# Fitting a nanobody to a DUF4286 protein

A glutamate juts from a helix of our target, a DUF4286 domain-containing protein from Bacteroidota, placing a negative charge in a site it shares with a leucine and a phenylalanine. The binder facing it is a nanobody. All structures and binding effects here are computed, so experiments could tell a different story.

The target sequence: MILYNVTTSLDPEIEDQWVSYMQQTHMPEVMATGFFVKSQLCRLLNEEDNGITYASQYYCVSLEQLEEYQQLAAPGLIQEMEKHFGGRYASFRTMLEVLG

The starting nanobody: QVQLVESGGALVQPGGSLRLSCAASGFTFETLSYRWYRQAPGKEREWVAGIILSNGEISYEDSVKGRFTISRDDARNTVYLQMNSLKPEDTAVYYCAKLVRIKRGRVVLYWGQGTQVTVSS

The two are predicted to dock like this:
Amino acid sequence: MILYNVTTSLDPEIEDQWVSYMQQTHMPEVMATGFFVKSQLCRLLNEEDNGITYASQYYCVSLEQLEEYQQLAAPGLIQEMEKHFGGRYASFRTMLEVLG
Amino acid sequence: QVQLVESGGALVQPGGSLRLSCAASGFTFETLSYRWYRQAPGKEREWVAGIILSNGEISYEDSVKGRFTISRDDARNTVYLQMNSLKPEDTAVYYCAKLVRIKRGRVVLYWGQGTQVTVSS
């Protein structure tokens, strides 16, 4: 099982809009691609961060399937995010193997 | 009207073989991949096999590698899943799915209605 973790730092003024977009539009559309079995949105509670940071997390059966998602589906989803919030967020992606 | 229709599901003994077919019709969007999924009773639907149309790359879930083969017939608009050496744990409803790119580059998976495969002694 692969955990695709997207850590996103937000400008404070877009937090409410971005969380709503993630929950109502972006994450459902990621799930609708059929590449992931589960998803969740988490807020980073570390108070040393000057920004506002979230983790959107998606579970995939294999690295091969995650690479297919990134090839076939991710570009359009990223483009729509940039259209709504471009210049007001930054994302960092990690691919984790779930050991237990 | 877009449609995916699976056929070929049956009751079969362990060690047996089945060939599933999926006929696609009404699609005008660019197809990116054909995929097979299955759902056992009380479990979540899981990916089984797929073929990427742009490069012909084929992939399988680990438990079916070497036993299942995905293929396609473009002239008939049909995708197949050849299932050999069937086991009781392969018992599920099998779904054909078509990954398409629609407006604004959005990618969506369309589902068939499913066909029942039962492997029982």

Numbering runs sequentially along each chain, with no antibody scheme. That glutamate is target E68, and at the outset it meets binder R35 in CDR1 and I52 and S59 in CDR2. Each mutant is built on the parent, the best design so far, and every substitution is in the binder.

## 1. What does I52V+L109Q do?

I52 rests against target E68 and L72, while L109 touches target T33 and shares a backbone hydrogen bond with A32. The mutant scores level with the parent, which stays. V52 keeps only L72, Q109 adds target G34, and binder R101 loses its hydrogen bond to the L72 backbone. Small gains and losses may cancel.

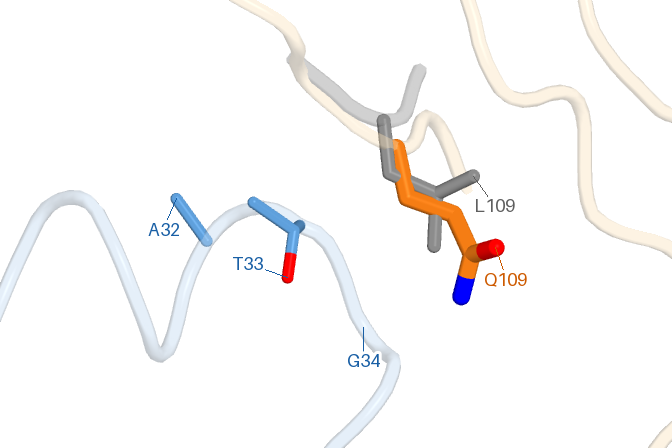
L109Q beside target A32, T33 and G34, with the old side chain gray, the new one orange and target residues blue. Only one of the repeated predictions is pictured each time, with dashes for its possible hydrogen bonds; only those that persist from model to model count as bonds in the text.

## 2. How does R35N+R104Y fare?

R35 lies against target F35, hydrogen-bonds to Q65 and forms a salt bridge with E68; R104 sits near the like-charged target K83. This pair scores far below the parent, with no reliable bound structure. Asparagine probably lacks the reach and charge to replace R35, though Y104 may contribute.

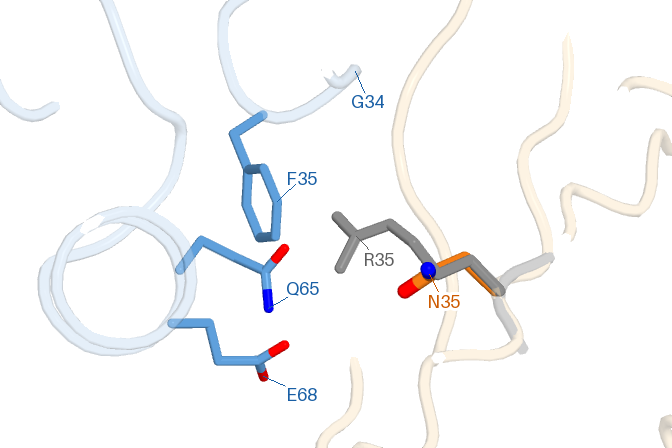
R35N overlaid on the parent's pose, near target F35, Q65 and E68.

## 3. What comes of E57K+K103P?

Neither old residue touches the target steadily. The mutant is predicted to bind more tightly and becomes the parent. K57 now packs against target E64 in a salt bridge, P103 makes no steady contact, and binder R101 loses its bond to target L72. A positive charge plausibly suits this acidic helix, although proline could also help by stiffening CDR3.

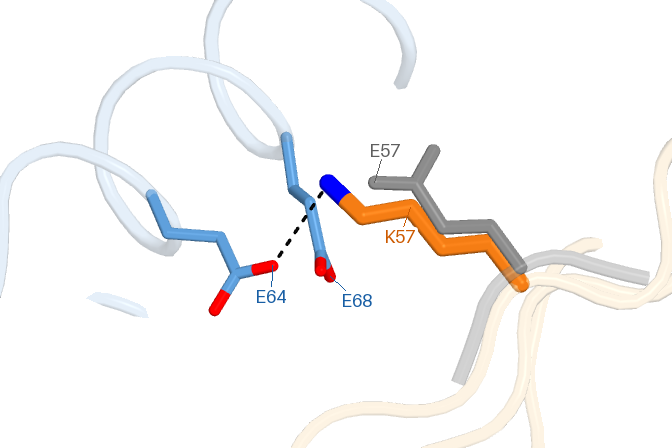
E57K with target E64 and E68.

## 4. Where does I52H+R104K land?

I52 contacts target E68 and L72, and R104 now grazes target E80. The mutant lands far below the parent and cannot be placed with confidence. Since valine seemed tolerable at 52, histidine's polar ring may fit poorly where an aliphatic side chain sat.

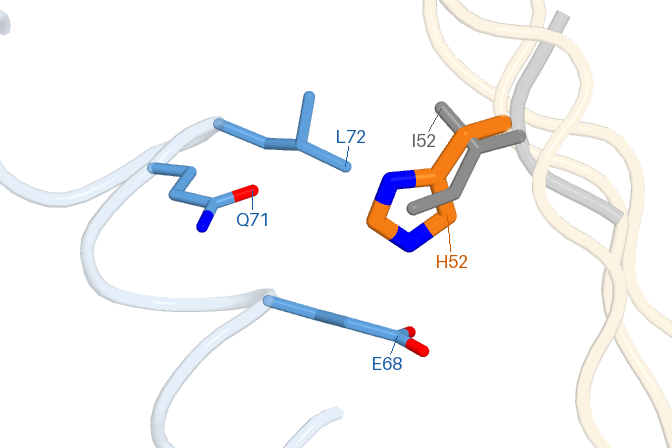
I52H with target E68, Q71 and L72.

## 5. What about R35T+R104Y?

R35 engages target F35, Q65 and E68, while R104 brushes E80. Predicted binding is much weaker, and no dependable pose emerges. Short, neutral threonine cannot make arginine's salt bridge, but R104Y is again present, so the cause is ambiguous.

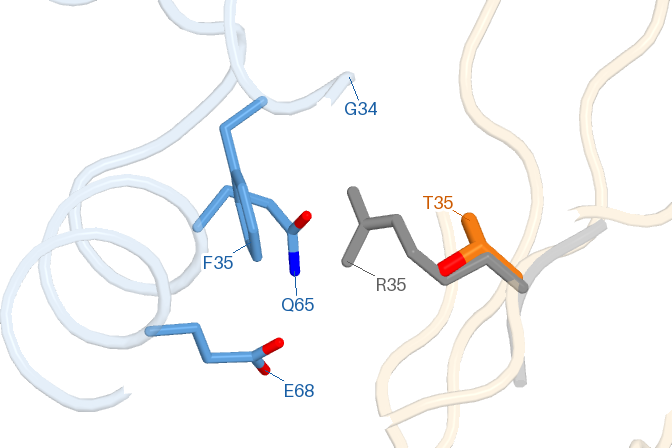
R35T overlaid on the parent's pose, near target F35, Q65 and E68.

## 6. How does R35W+K57R compare?

R35 pairs with target E68, and K57 with target E64. The mutant scores far below the parent, without a settled pose. Position 57 stays positive, so suspicion falls mainly on tryptophan, which brings bulk but no charge.

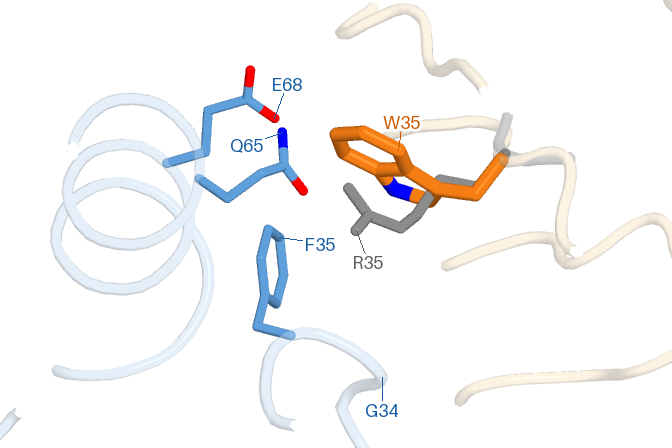
R35W overlaid on the parent's pose, near target F35, Q65 and E68.

## 7. What happens with L32Y+R35L?

L32 lightly touches target L72; R35 spans target F35, Q65 and E68. This mutant is predicted to bind far more weakly, and its placement is uncertain. Four replacements of R35 have now fared alike. None came alone, but together they suggest that arginine's reach and charge matter.

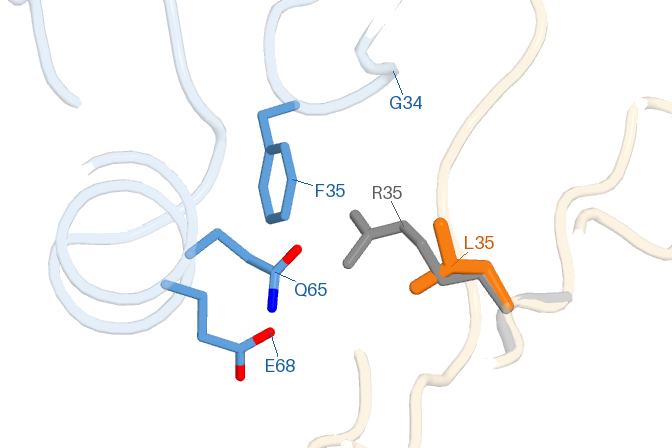
R35L overlaid on the parent's pose, near target F35, Q65 and E68.

## 8. What does R106N+V107I change?

R106 forms a salt bridge with target E29, and V107 sits on target A73. The result scores below the parent. N106 only skims target E80, I107 adds target L72, and binder K57 gains a salt bridge to target E68. Those gains apparently fail to repay the lost E29 pairing.

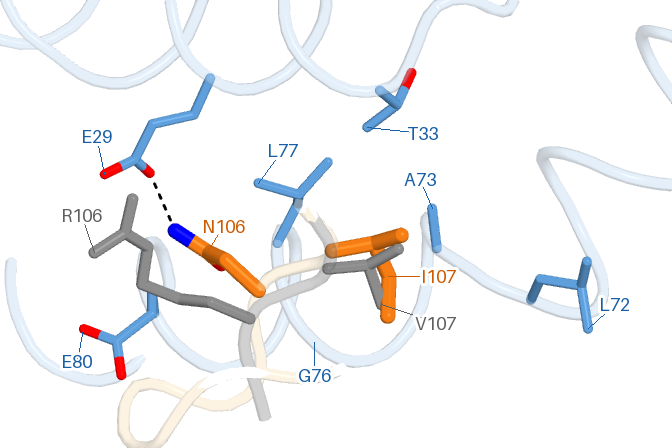
R106N+V107I with target residues including E29, L72, A73 and E80.

## 9. How does K57Y+R101W do?

K57 pairs with target E64, while R101 just reaches target L72. The mutant falls far below the parent, with no trustworthy pose. Losing the E64 salt bridge is a likely cause, though two new aromatic side chains may also crowd the interface.

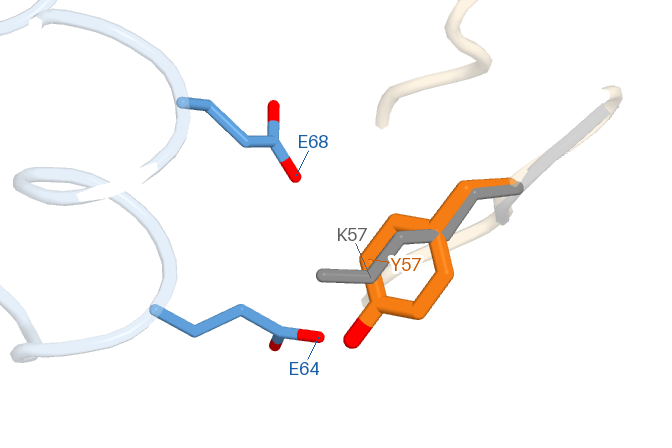
K57Y overlaid on the parent's pose, near target E64 and E68.

## 10. What follows from R101E+P103K?

R101 grazes target L72, and P103 has no steady partner. Binding is predicted to weaken. Neither new residue holds a contact, and binder W47 loses target V61. The local contacts explain little; an added acid near an acidic site, or a looser loop, may be responsible.

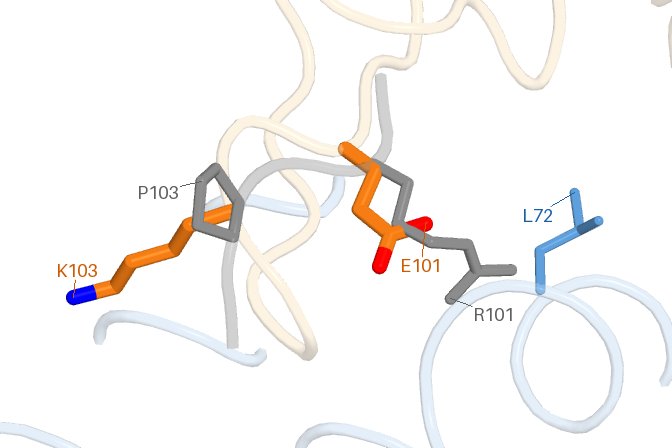
R101E+P103K with target L72.

## 11. Where does K57Y+V107W stand?

K57 forms its salt bridge with target E64, and V107 leans on target A73. The pair scores far below the parent and yields no convincing complex. Tyrosine again removes the charge at 57, and tryptophan may be too large beside A73.

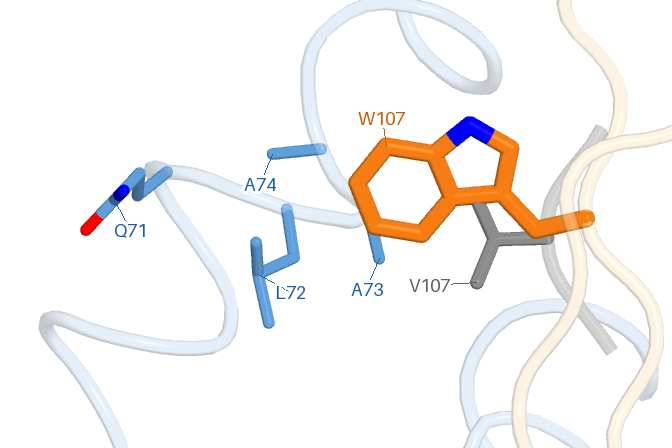
V107W overlaid on the parent's pose, near target Q71, L72, A73 and A74.

## 12. What is the effect of L99R+R106H?

L99 nestles against target T33 and F35, while R106 pairs with target E29. Much weaker binding is predicted, with no clear pose. Either change could be costly: one puts a charge into a largely nonpolar contact, and the other probably gives up a salt bridge.

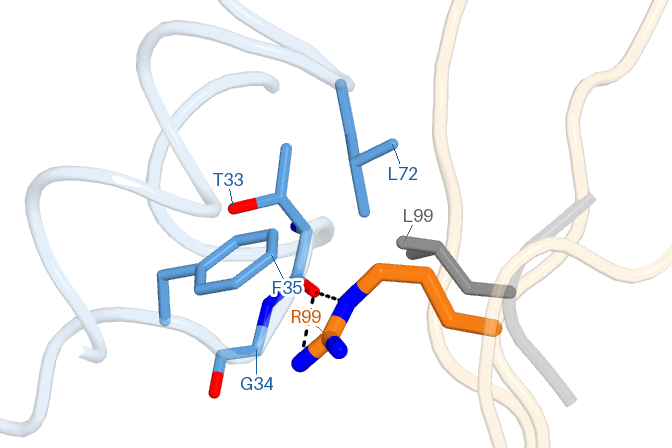
L99R with target T33, G34, F35 and L72.

## 13. How does N55L+L109H turn out?

N55 brushes target Q71; L109 touches target T33 and bonds to A32 through its backbone. The mutant scores far below the parent, and its geometry is unresolved. Glutamine seemed acceptable at 109, so polarity alone is an unlikely reason, and the contacts offer no clear one.

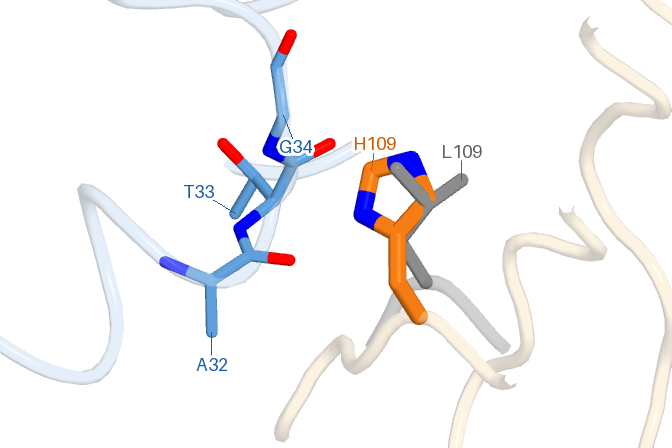
L109H with target A32, T33 and G34.

## 14. What about R104G+V107A?

R104 skims target E80, and V107 rests on target A73. This mutant scores above the parent and replaces it. A107 keeps the A73 contact, and G104 grazes target Q79 and E80. Binder R101 regains its hydrogen bond to the target L72 backbone, while binder L99 loses target T33. Smaller side chains may let CDR3 settle more comfortably, though neither substitution can be credited alone.

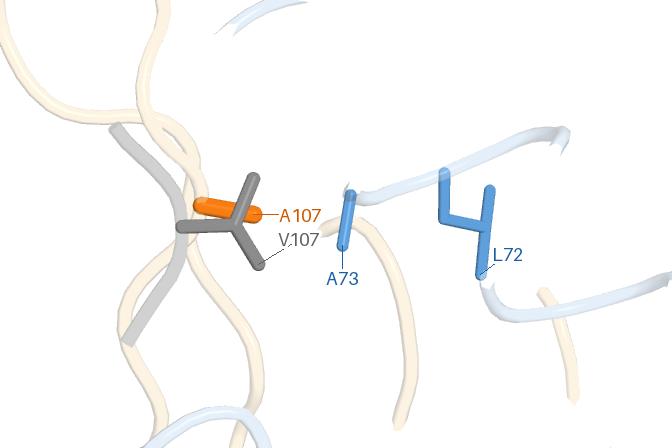
V107A with target L72 and A73.

## 15. How does N55D+I58K fare?

N55 makes slight contact with target Q71, and I58 has no steady contact. The mutant is predicted to bind more tightly, so both substitutions carry forward. Neither D55 nor K58 touches the target steadily, leaving the gain unexplained by contacts.

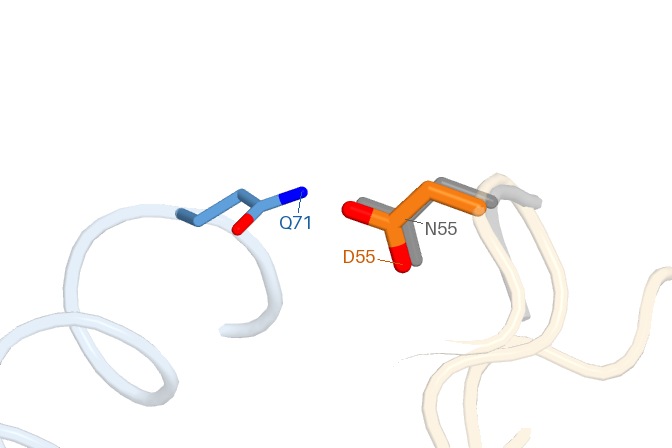
N55D with target Q71.

## 16. What does K57N+A107Q do?

K57 pairs with target E64, and A107 sits against target A73. The mutant scores far below the parent. Q107 keeps A73 and adds packing and a hydrogen bond to the target L72 backbone, but N57 merely brushes target E64 and E68. Binder R101 loses its L72 bond, and binder R106 shifts its packing from target E29 to E80. The lost E64 salt bridge and a disturbed CDR3 probably outweigh the additions.

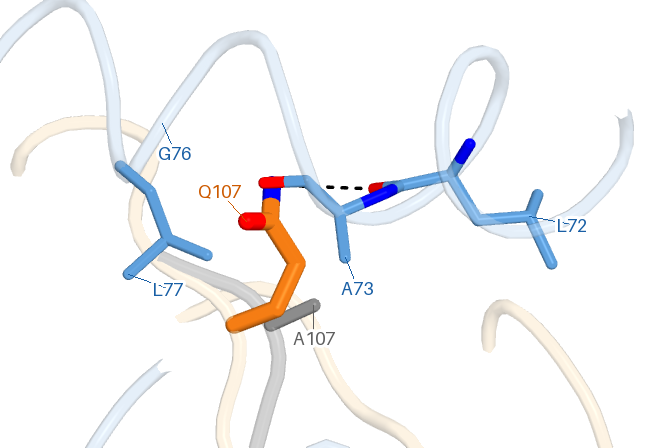
A107Q with target L72, A73, G76 and L77.

## 17. How does S59L+L109F compare?

S59 hydrogen-bonds to target Q65 and E68, while L109 touches target T33. This pair is predicted to bind far more weakly than the parent and has no reliable pose. Leucine lacks serine's hydroxyl, which is a plausible cause, and phenylalanine may also fit poorly at 109.

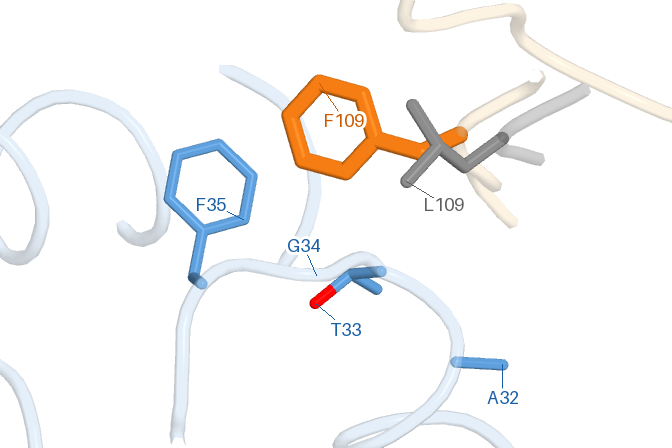
L109F with target A32, T33, G34 and F35.

## What this target wants

The best design is mutant 15, carrying N55D+E57K+I58K+K103P+R104G+V107A. It scores far above the start, and its interface is predicted with confidence.

Its sequence: QVQLVESGGALVQPGGSLRLSCAASGFTFETLSYRWYRQAPGKEREWVAGIILSDGKKSYEDSVKGRFTISRDDARNTVYLQMNSLKPEDTAVYYCAKLVRIPGGRAVLYWGQGTQVTVSS

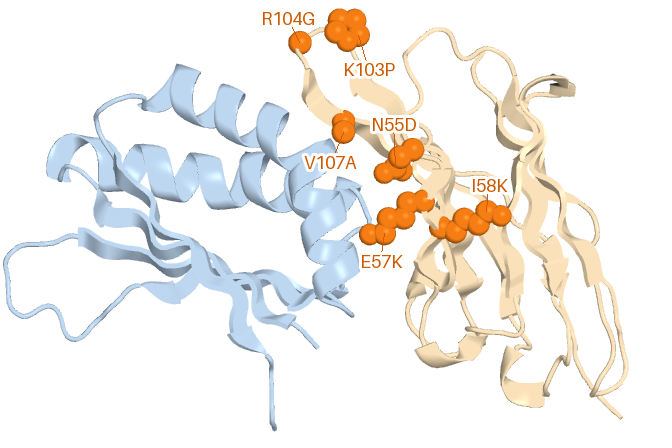
The final complex, with the target pale blue, the binder pale orange and side chains that differ from the start as orange spheres.

The predictions favor long, positive side chains facing the target's glutamates: binder R35 at E68, K57 at E64 and R106 at E29. Every mutant that gave up one of these charges scored below its parent, though always alongside another substitution. Hydrogen bonds support them, from the small hydroxyl of binder S59 to target Q65 and E68, and from binder Y37 and R101 to the target backbone at G34 and L72.

Around this polar network, the modelled interface relies on nonpolar side chains. Binder L32, I52 and L99 gather around target L72, with L99 also meeting target F35. Binder W47 covers target V61, and L109 rests on target T33. In CDR3, the predictions favor small residues at 104 and 107, at least in combination.

They argue against aromatic rings at binder positions 52, 107 and 109, a charge at 99 and a greasy side chain at 59, with the caveat that each was seen only in pairs. Above all, they favor keeping the three charge pairings over trading any of them for extra packing.